# Fitting a nanobody to the strands of a B5 domain

An exposed β-sheet poses an awkward chemical problem. Its nonpolar side chains offer little depth to grip, its free backbone groups need partners once water is displaced, and nearby charges must be accommodated too. Here such a surface, bordered by loops and a helix, belonged to the B5 domain of the phenylalanine–tRNA ligase beta subunit from Nitrobacter winogradskyi.

Target sequence: PEDRVIDFPLSEIKRLAAIDVPLVEVRRILGHLGFMVAGSGPVVKVAIPTWRTDVQGKADLVEEIVRIVGVDKVPM

Starting nanobody (VHH): QVQLVESGGGLVQAGGSLRLSCAASGFTIDDVFLYWYRQAPGKEREWVAAIDTFIGTTRYADSVKGRFTISRDNAKNTVYLQMNSLKPEDTAVYYCNVRRFDDSGGKYEYWGQGTQVTVSA

Predicted starting complex, target first:
């Protein structure tokens, strides 16, 4: 079985969630969640693990990023 | 000219260790998806491990978890597969596969020629 690789325009984060997340943080967050990321332009490639059948498209990736960004900002 | 060259294979006794290398030329391996596959005689090629060479996200097949470790040295343009606690069922030709993407949306896939690993009982 082969990873699903999708195109992820970084602008979708701002469009859907109204936040700015630098690419280095996008890569850190997605890597932490088990995704692989390639590219440094406005559209990156994201390899989705075969066990994440719940991640089908770019909106799902934005949701994953927002969840982590929200957790990172929660005071402890 | 793009080339991937695997090395480090050989004959080893069960329980032993080998380190495979995948050295790239003609492109930089610092921002790619790199996969190790293996194929035993008469069997289908199976995935073994993968790495995102920029951040270092790794994945492993269940059959090798805890025994194999994939790593990279971007300065040497090389990815490694450290294989510990080898079993006879690990005997196979091991292949390096790279998926590379350019800034224009181009998609490239490269395969090495493979390196033989033989694990004796």
């Amino acid at each position: 079985p082969e990873d699903r690789v999708i195109d992820f325009p970084l602008s979708e984060i701002k469009r859907l969630a109204a936040i700015d997340v630098p690419l280095v943080e996008v890569r850190r967050i997605l890597g932490h969640l088990g995704f692989m990321v390639a590219g440094s332009g406005p559209v990156v490639k994201v390899a989705i693990p075969t066990w994440r059948t719940d991640v089908q498209g770019k909106a799902d990736l934005v949701e994953e990023i927002v969840r982590i960004v929200g957790v990172d900002k929660v005071p402890m | 000219q793009v080339q991937l060259v695997e090395s480090g294979g050989g004959l080893v006794q069960a329980g032993g260790s080998l380190r495979l290398s995948c050295a790239a030329s003609g492109f930089t391996i610092d921002d790619v998806f790199l996969y190790w596959y293996r194929q035993a005689p008469g069997k289908e090629r199976e995935w073994v491990a993968a790495i995102d060479t920029f951040i270092g996200t790794t994945r492993y097949a269940d059959s090798v978890k805890g025994r194999f470790t994939i790593s990279r040295d971007n300065a040497k343009n090389t990815v490694y597969l450290q294989m510990n606690s080898l079993k006879p069922e690990d005997t196979a030709v091991y292949y390096c596969n790279v998926r590379r993407f350019d800034d224009s949306g181009g998609k490239y896939e490269y395969w090495g020629q493979g390196t033989q690993v033989t694990v004796s009982a």

Nothing was measured at the bench: the structures were computed, and each effect was judged from how the modelled interface rated. A script chose the mutations, and each variant was compared with the best design so far, called the reference. Residues are numbered sequentially along each chain, without an antibody numbering scheme.

## CDR2 and its neighbouring loops

The first variant changed Asp52 to Glu in CDR2. The aspartate lay against the target's Met36 and hydrogen-bonded to the backbone of its Val37. Predicted binding was essentially unchanged, so the starting design remained the reference. Glutamate kept the Met36 contact and reached the target's Arg27 to form a salt bridge, but gave up the backbone bond, and the binder's Phe33 and Arg99 lost some packing. The gains and losses may simply have cancelled.

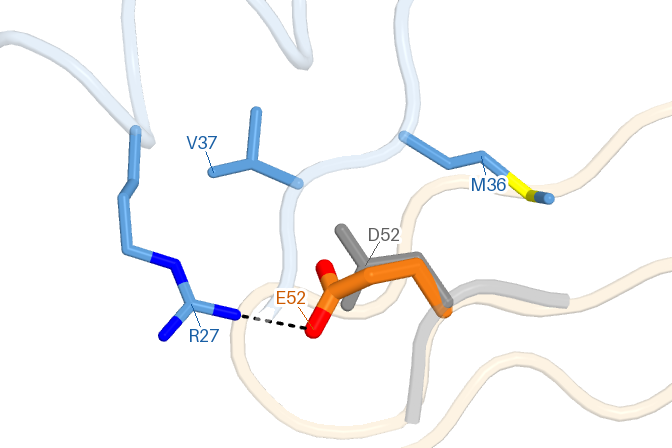
Asp52 to Glu, with the old side chain in gray, the new one in orange and the target's Arg27, Met36 and Val37 in blue. Dashes in these pictures mark polar contacts in a single prediction; only those that persist from model to model count as bonds in the text.

Next, Asp31 to Trp in CDR1 was combined with Ile55 to Glu in CDR2. Asp31 formed a salt bridge with the target's Arg27, touched Ala38 and hydrogen-bonded to the Gly39 backbone, while Ile55 leaned on Arg27. This variant ranked far worse, and its position on the target could not be modelled reliably. A bulky indole may not have fitted where the small carboxylate sat, or the added charge at 55 may have been unwelcome. The two effects could not be separated.

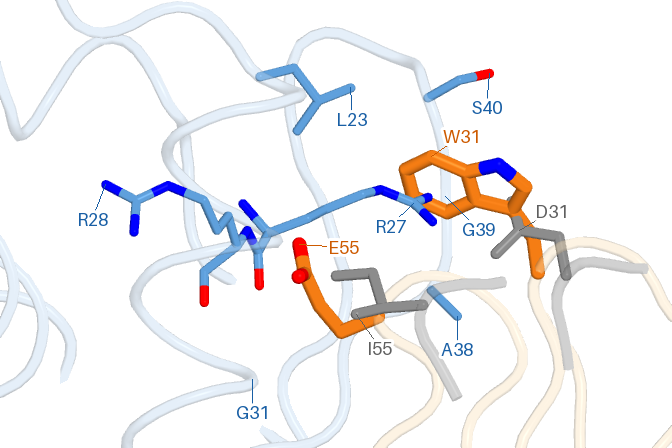
Asp31 to Trp and Ile55 to Glu, laid onto the reference pose, near target residues including Arg27, Ala38 and Gly39.

Another pair was Thr57 to Val in CDR2 and Lys107 to Glu in CDR3. Thr57 touched the target's Gly34 and Met36, whereas Lys107 had no consistent partner. Predicted binding improved, and both mutations entered the reference. Val57 rested against the target's Gly31 and Met36. Glu107 lay along the target's Lys45 and formed a salt bridge with it, although it also approached the like-charged Asp7, and the binder's Arg99 lost its contact with the target's Glu2. Turning a positive charge into a partner for Lys45 plausibly helped, but this comparison could not divide the credit.

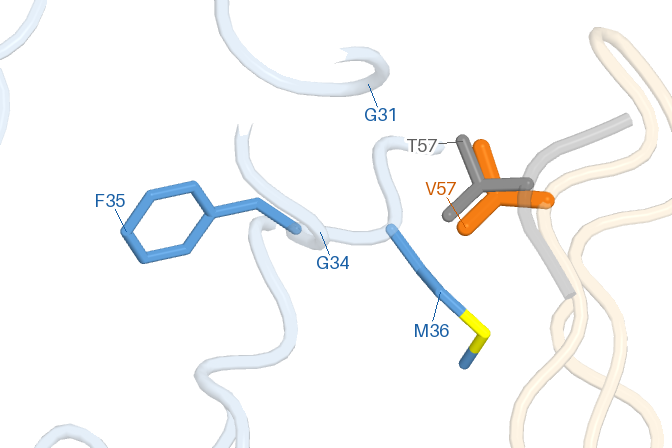
Thr57 to Val beside the target's Gly31, Gly34, Phe35 and Met36.

Phe54 to Leu replaced a CDR2 ring that lay against the target's Arg27. The variant ranked better and became the reference. Leucine sat against the target's Ala38 instead, and the binder's Ile55 gained a contact with Val37. The gain came despite the loss of the salt bridge between binder Asp31 and target Arg27, and of Glu107's packing against Lys45. The smaller side chain probably let the loop settle more comfortably against the strand.

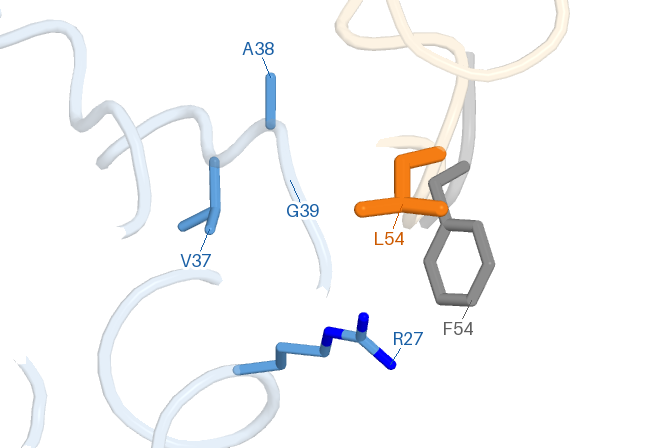
Phe54 to Leu with the target's Arg27, Val37, Ala38 and Gly39.

## The arginines near the target's N-terminus

One variant combined Arg59 to Ser in CDR2 with Arg99 to Ile in CDR3. Arg59 formed a salt bridge with the target's Asp3, hydrogen-bonded to the backbone of Gly34 and Ala47, and touched Met36 and Pro49. Arg99 bonded to the target's Asp3 backbone and lay against Val5.

Predicted binding was greatly reduced, and no dependable pose emerged. Arginine offers a long stem for packing and a charged tip that can donate several hydrogen bonds. Serine lacks that reach, and the isoleucine side chain cannot donate at all. Losing the network around Arg59 was a likely cause, though neither mutation was tested alone.

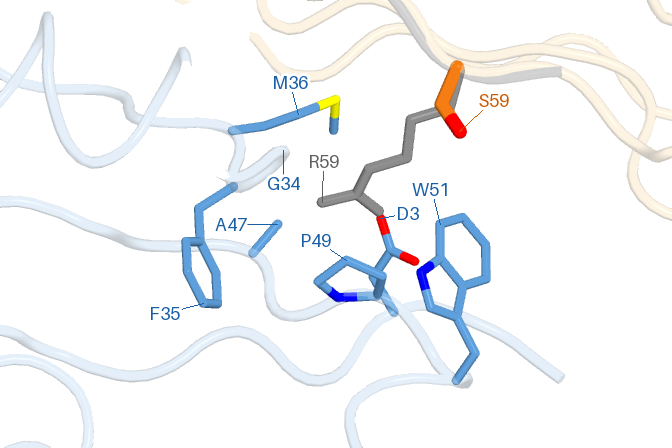
Arg59 to Ser, laid onto the reference pose, among target residues including Asp3, Gly34, Met36, Ala47 and Pro49.

## Side chains along the Met36 strand

Ile51 to Val and Leu54 to Tyr were then made together in CDR2. Ile51 only grazed the target's Met36, and Leu54 touched Ala38. The pair ranked worse than the reference. Val51 remained just as marginal, while Tyr54 lay against the target's Arg27, as phenylalanine had. The binder's Asp31 regained its salt bridge to Arg27 and Glu107 its packing with Lys45, but Ile55 lost touch with Val37. This return to the earlier arrangement pointed toward the ring as the cause.

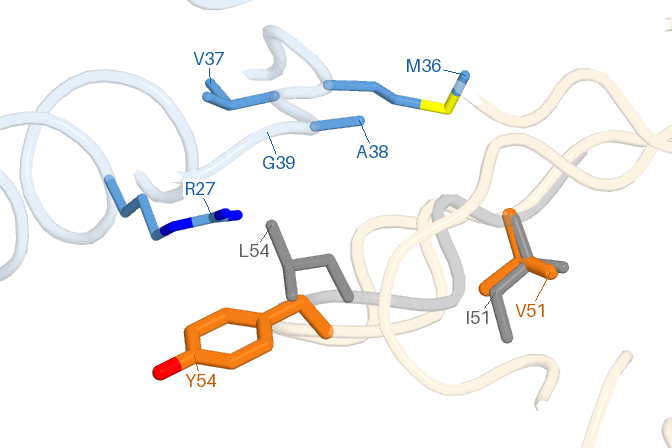
Leu54 to Tyr and Ile51 to Val beside the target's Arg27 and the stretch from Met36 to Gly39.

Leu54 to Tyr was also made by itself, again replacing the leucine that touched the target's Ala38. Predicted binding was reduced here too. Tyrosine moved to the target's Arg27, the binder's Asp31 recovered its salt bridge, and Ile55 left Val37. Tyrosine alone was therefore enough to lower the ranking, and the restored ion pair did not compensate.

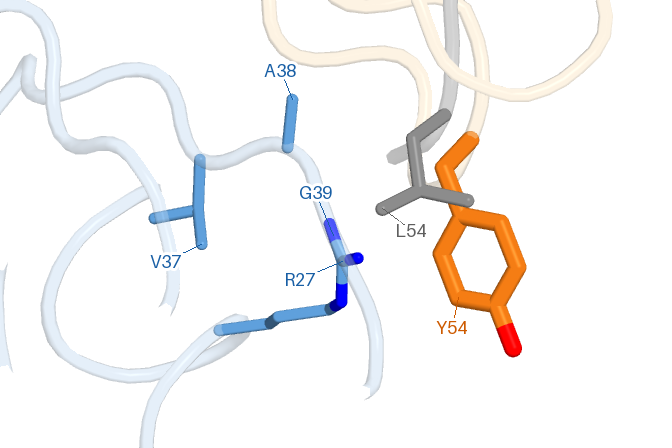
Leu54 to Tyr alone, with the target's Arg27, Val37, Ala38 and Gly39.

Asp52 to Leu altered the residue that touched the target's Met36 and bonded to the Val37 backbone. It ranked far worse and gave no trustworthy pose. Leucine resembles aspartate in shape, but its side chain cannot form hydrogen bonds. Since glutamate had been tolerated without the Val37 bond, the position probably needed a polar or acidic group more than that particular interaction.

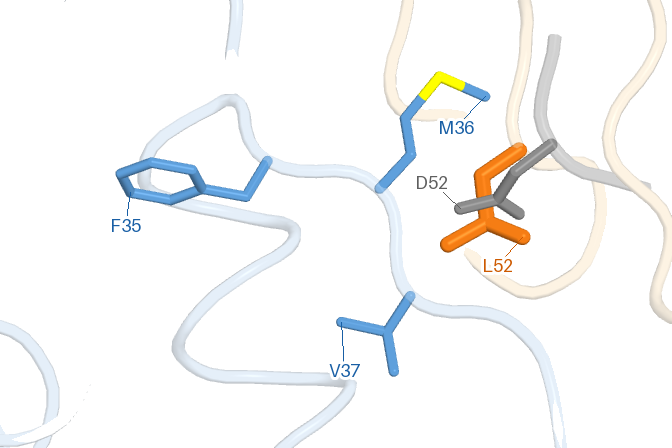
Asp52 to Leu beside the target's Phe35, Met36 and Val37.

Phe33 to Tyr added a hydroxyl to a CDR1 ring nestled among the target's Val5, Met36, Val37, Ala38, Lys45 and Ala47. Predicted binding was sharply reduced, and the model could not place the nanobody with confidence. A ring so closely surrounded may have had no room for an extra oxygen, or no way to satisfy its hydrogen bonding once buried.

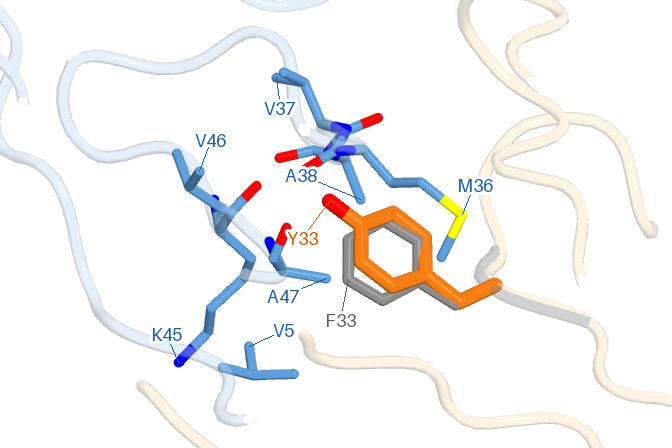
Phe33 to Tyr, laid onto the reference pose, with the target's Val5, Met36 to Ala38 and Lys45 to Ala47.

Phe33 to His put a smaller, polar ring into the same cluster of target residues. This variant also ranked far worse, again without a reliable pose. Excess size could hardly explain this result. Taken with tyrosine, it suggested that the patch tolerated polar atoms poorly, even on a flat aromatic side chain.

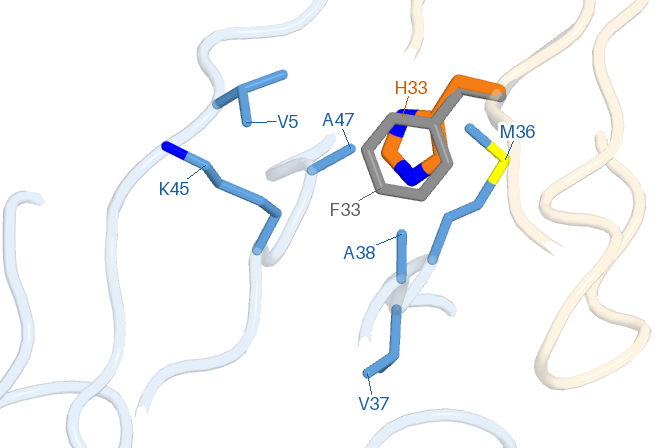
Phe33 to His, laid onto the reference pose, with the target's Val5, Met36 to Ala38, Lys45 and Ala47.

## The tip of CDR2 and the Arg27 flank

Leu54 to Trp exchanged the leucine beside the target's Ala38 for the largest aromatic side chain. The variant ranked worse. Tryptophan lay against the target's Arg27, the binder's Asp31 salt bridge and Glu107 packing returned, and Ile55 again lost Val37. Phenylalanine, tyrosine and tryptophan had all adopted a similar arrangement and all trailed leucine, which suggested that a bulky ring held this loop in a less favorable position.

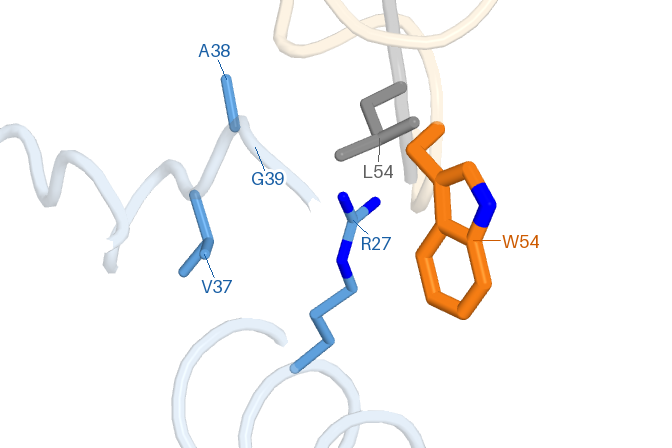
Leu54 to Trp with the target's Arg27, Val37, Ala38 and Gly39.

Ile55 to Gly removed a side chain that touched the target's Arg27 and Val37. Predicted binding improved, and glycine was carried forward. Gly55 only brushed Arg27, and the binder's Leu54 left Ala38, while framework residue Trp47 gained a contact with the target's Trp51. The local contacts did not explain the gain. Glycine permits backbone angles that are difficult for a β-branched residue, so it may have relaxed the turn and let the nanobody seat differently.

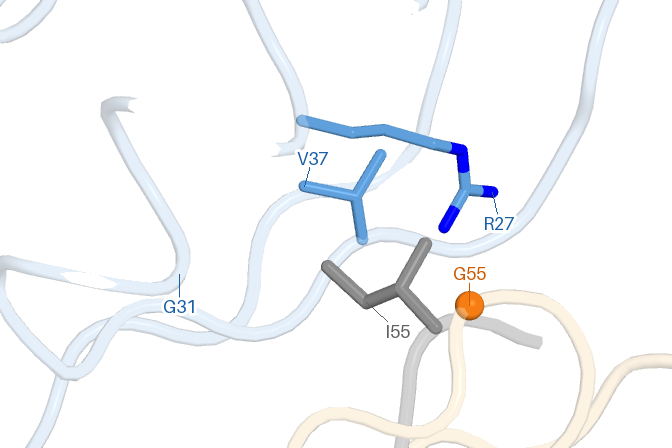
Ile55 to Gly near the target's Arg27, Gly31 and Val37.

Gly55 to Leu was then paired with Glu107 to Tyr in CDR3. The glycine made only glancing contact with the target's Arg27, and the glutamate formed the salt bridge to Lys45. The result ranked far worse. Leu55 reached Arg27 and Val37, much as isoleucine had, but Tyr107 found no lasting partner. The binder's Trp47 lost the target's Trp51, and Arg99 let go of Asp3 and Val5. Refilling the turn and removing the ion pair could each have contributed.

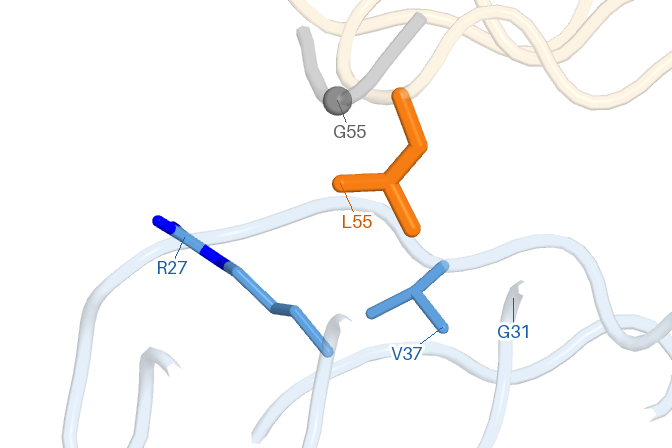
Gly55 to Leu near the target's Arg27, Gly31 and Val37.

Asp31 to Ser shortened the CDR1 residue that touched the target's Ala38 and bonded to the Gly39 backbone. Predicted binding was reduced. Serine preserved the hydrogen bond but lost Ala38, and a new salt bridge between binder Arg99 and target Glu2 did not make up the difference. Aspartate's slightly greater reach may have mattered, as may its charge near the target's Arg27, even without a direct salt bridge.

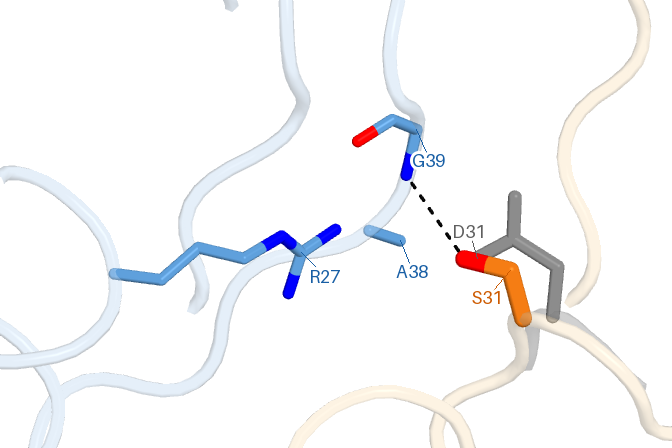
Asp31 to Ser with the target's Arg27, Ala38 and Gly39.

Val57 to Thr restored the starting residue where valine touched the target's Gly31 and Met36. The ranking was about the same, and valine stayed in the reference. Threonine, which has nearly the same shape, kept Gly31 and lost Met36. This indifference hinted that Glu107 had supplied the earlier joint gain, although the loop had changed in the meantime.

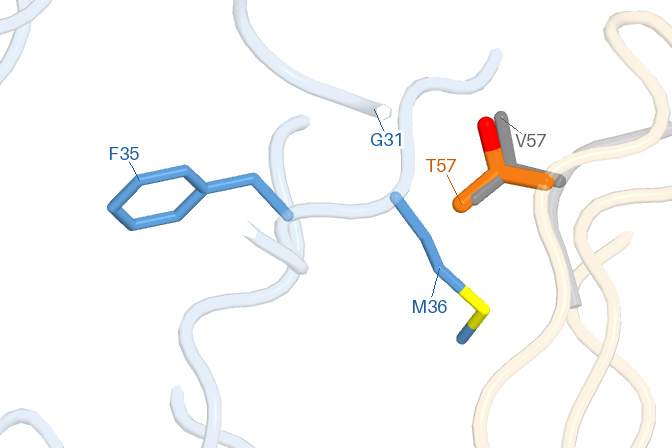
Val57 to Thr beside the target's Gly31, Phe35 and Met36.

## The patch around Val5 and Ala38

Phe33 to Ile placed an aliphatic residue where the ring spanned the target's Val5, Met36 to Ala38, Lys45 and Ala47. It ranked worse, though less severely than the polar rings had. Isoleucine reached only Met36 and Ala38. The binder's Tyr35 and Ala50 lost Met36 and Asp31 lost Ala38, while Asp52 gained packing against Val37 and Glu107 approached the target's acidic Asp7. Nonpolar character seemed enough to preserve a pose, but covering the patch apparently took the broad phenyl ring.

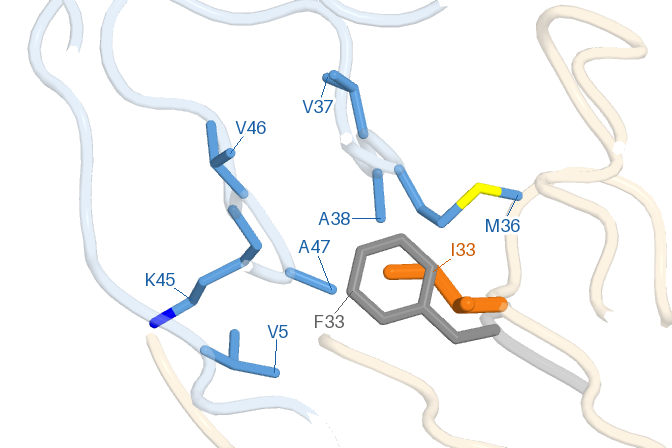
Phe33 to Ile with the target's Val5, Met36 to Ala38 and Lys45 to Ala47.

Phe101 to Val shrank a CDR3 residue that lay across the target's Val5, Ala38 and Lys45. Predicted binding was reduced by a large margin. Valine retained only Lys45, and the binder's Arg99 also left Val5, gaining a salt bridge with the target's Glu2. Phe101 shared its partners with Phe33, so the two rings probably formed one nonpolar cover that valine was too short to complete.

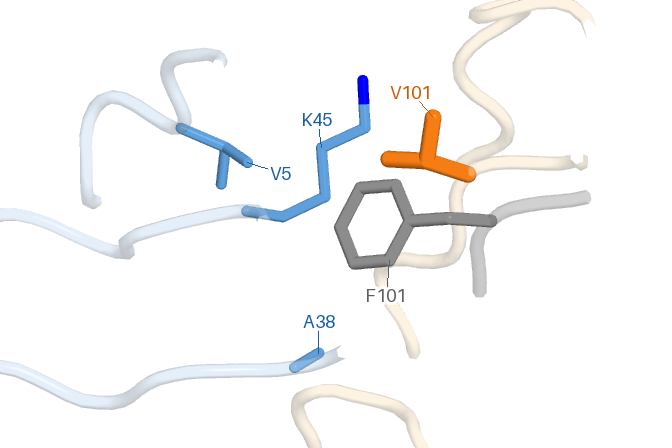
Phe101 to Val beside the target's Val5, Ala38 and Lys45.

## What this target wants from a binder

The best design carried Phe54 to Leu, Ile55 to Gly, Thr57 to Val and Lys107 to Glu. It ranked far better than the start, with a confidently predicted interface in which Leu54 now rested against the target's Arg27.

Final sequence: QVQLVESGGGLVQAGGSLRLSCAASGFTIDDVFLYWYRQAPGKEREWVAAIDTLGGVTRYADSVKGRFTISRDNAKNTVYLQMNSLKPEDTAVYYCNVRRFDDSGGEYEYWGQGTQVTVSA

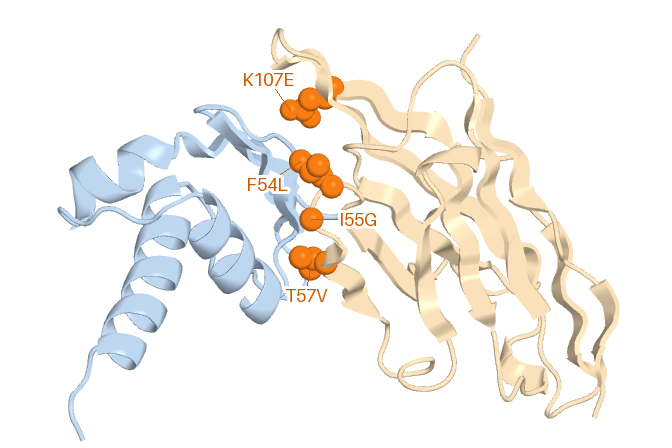
The final complex, with the target in pale blue, the binder in pale orange and the side chains that differ from the start as orange spheres.

The predictions favored phenylalanine at binder positions 33 and 101, covering the target's Val5, Ala38 and the stem of Lys45. Beside these rings, the binder's Tyr35, Ala50, Asp52, Val57 and Arg59 surrounded the target's Met36. An acidic residue suited position 52, aspartate outranked serine at 31, and valine and threonine served about equally at 57.

At the edges, the predictions favored keeping Arg59 and Arg99 toward the target's Asp3, and Glu107 opposite Lys45, though these were only ever changed in paired mutations. The CDR2 tip did best with little bulk, leucine at 54 followed by glycine at 55.

The changes to avoid, by these predictions, were polar rings at 33, smaller aliphatic replacements for either central phenylalanine, leucine at 52 and aromatic residues at 54. An added salt bridge was no guarantee of progress: new ion pairs with the target's Arg27 or Glu2 repeatedly appeared in variants that ranked no better, or worse.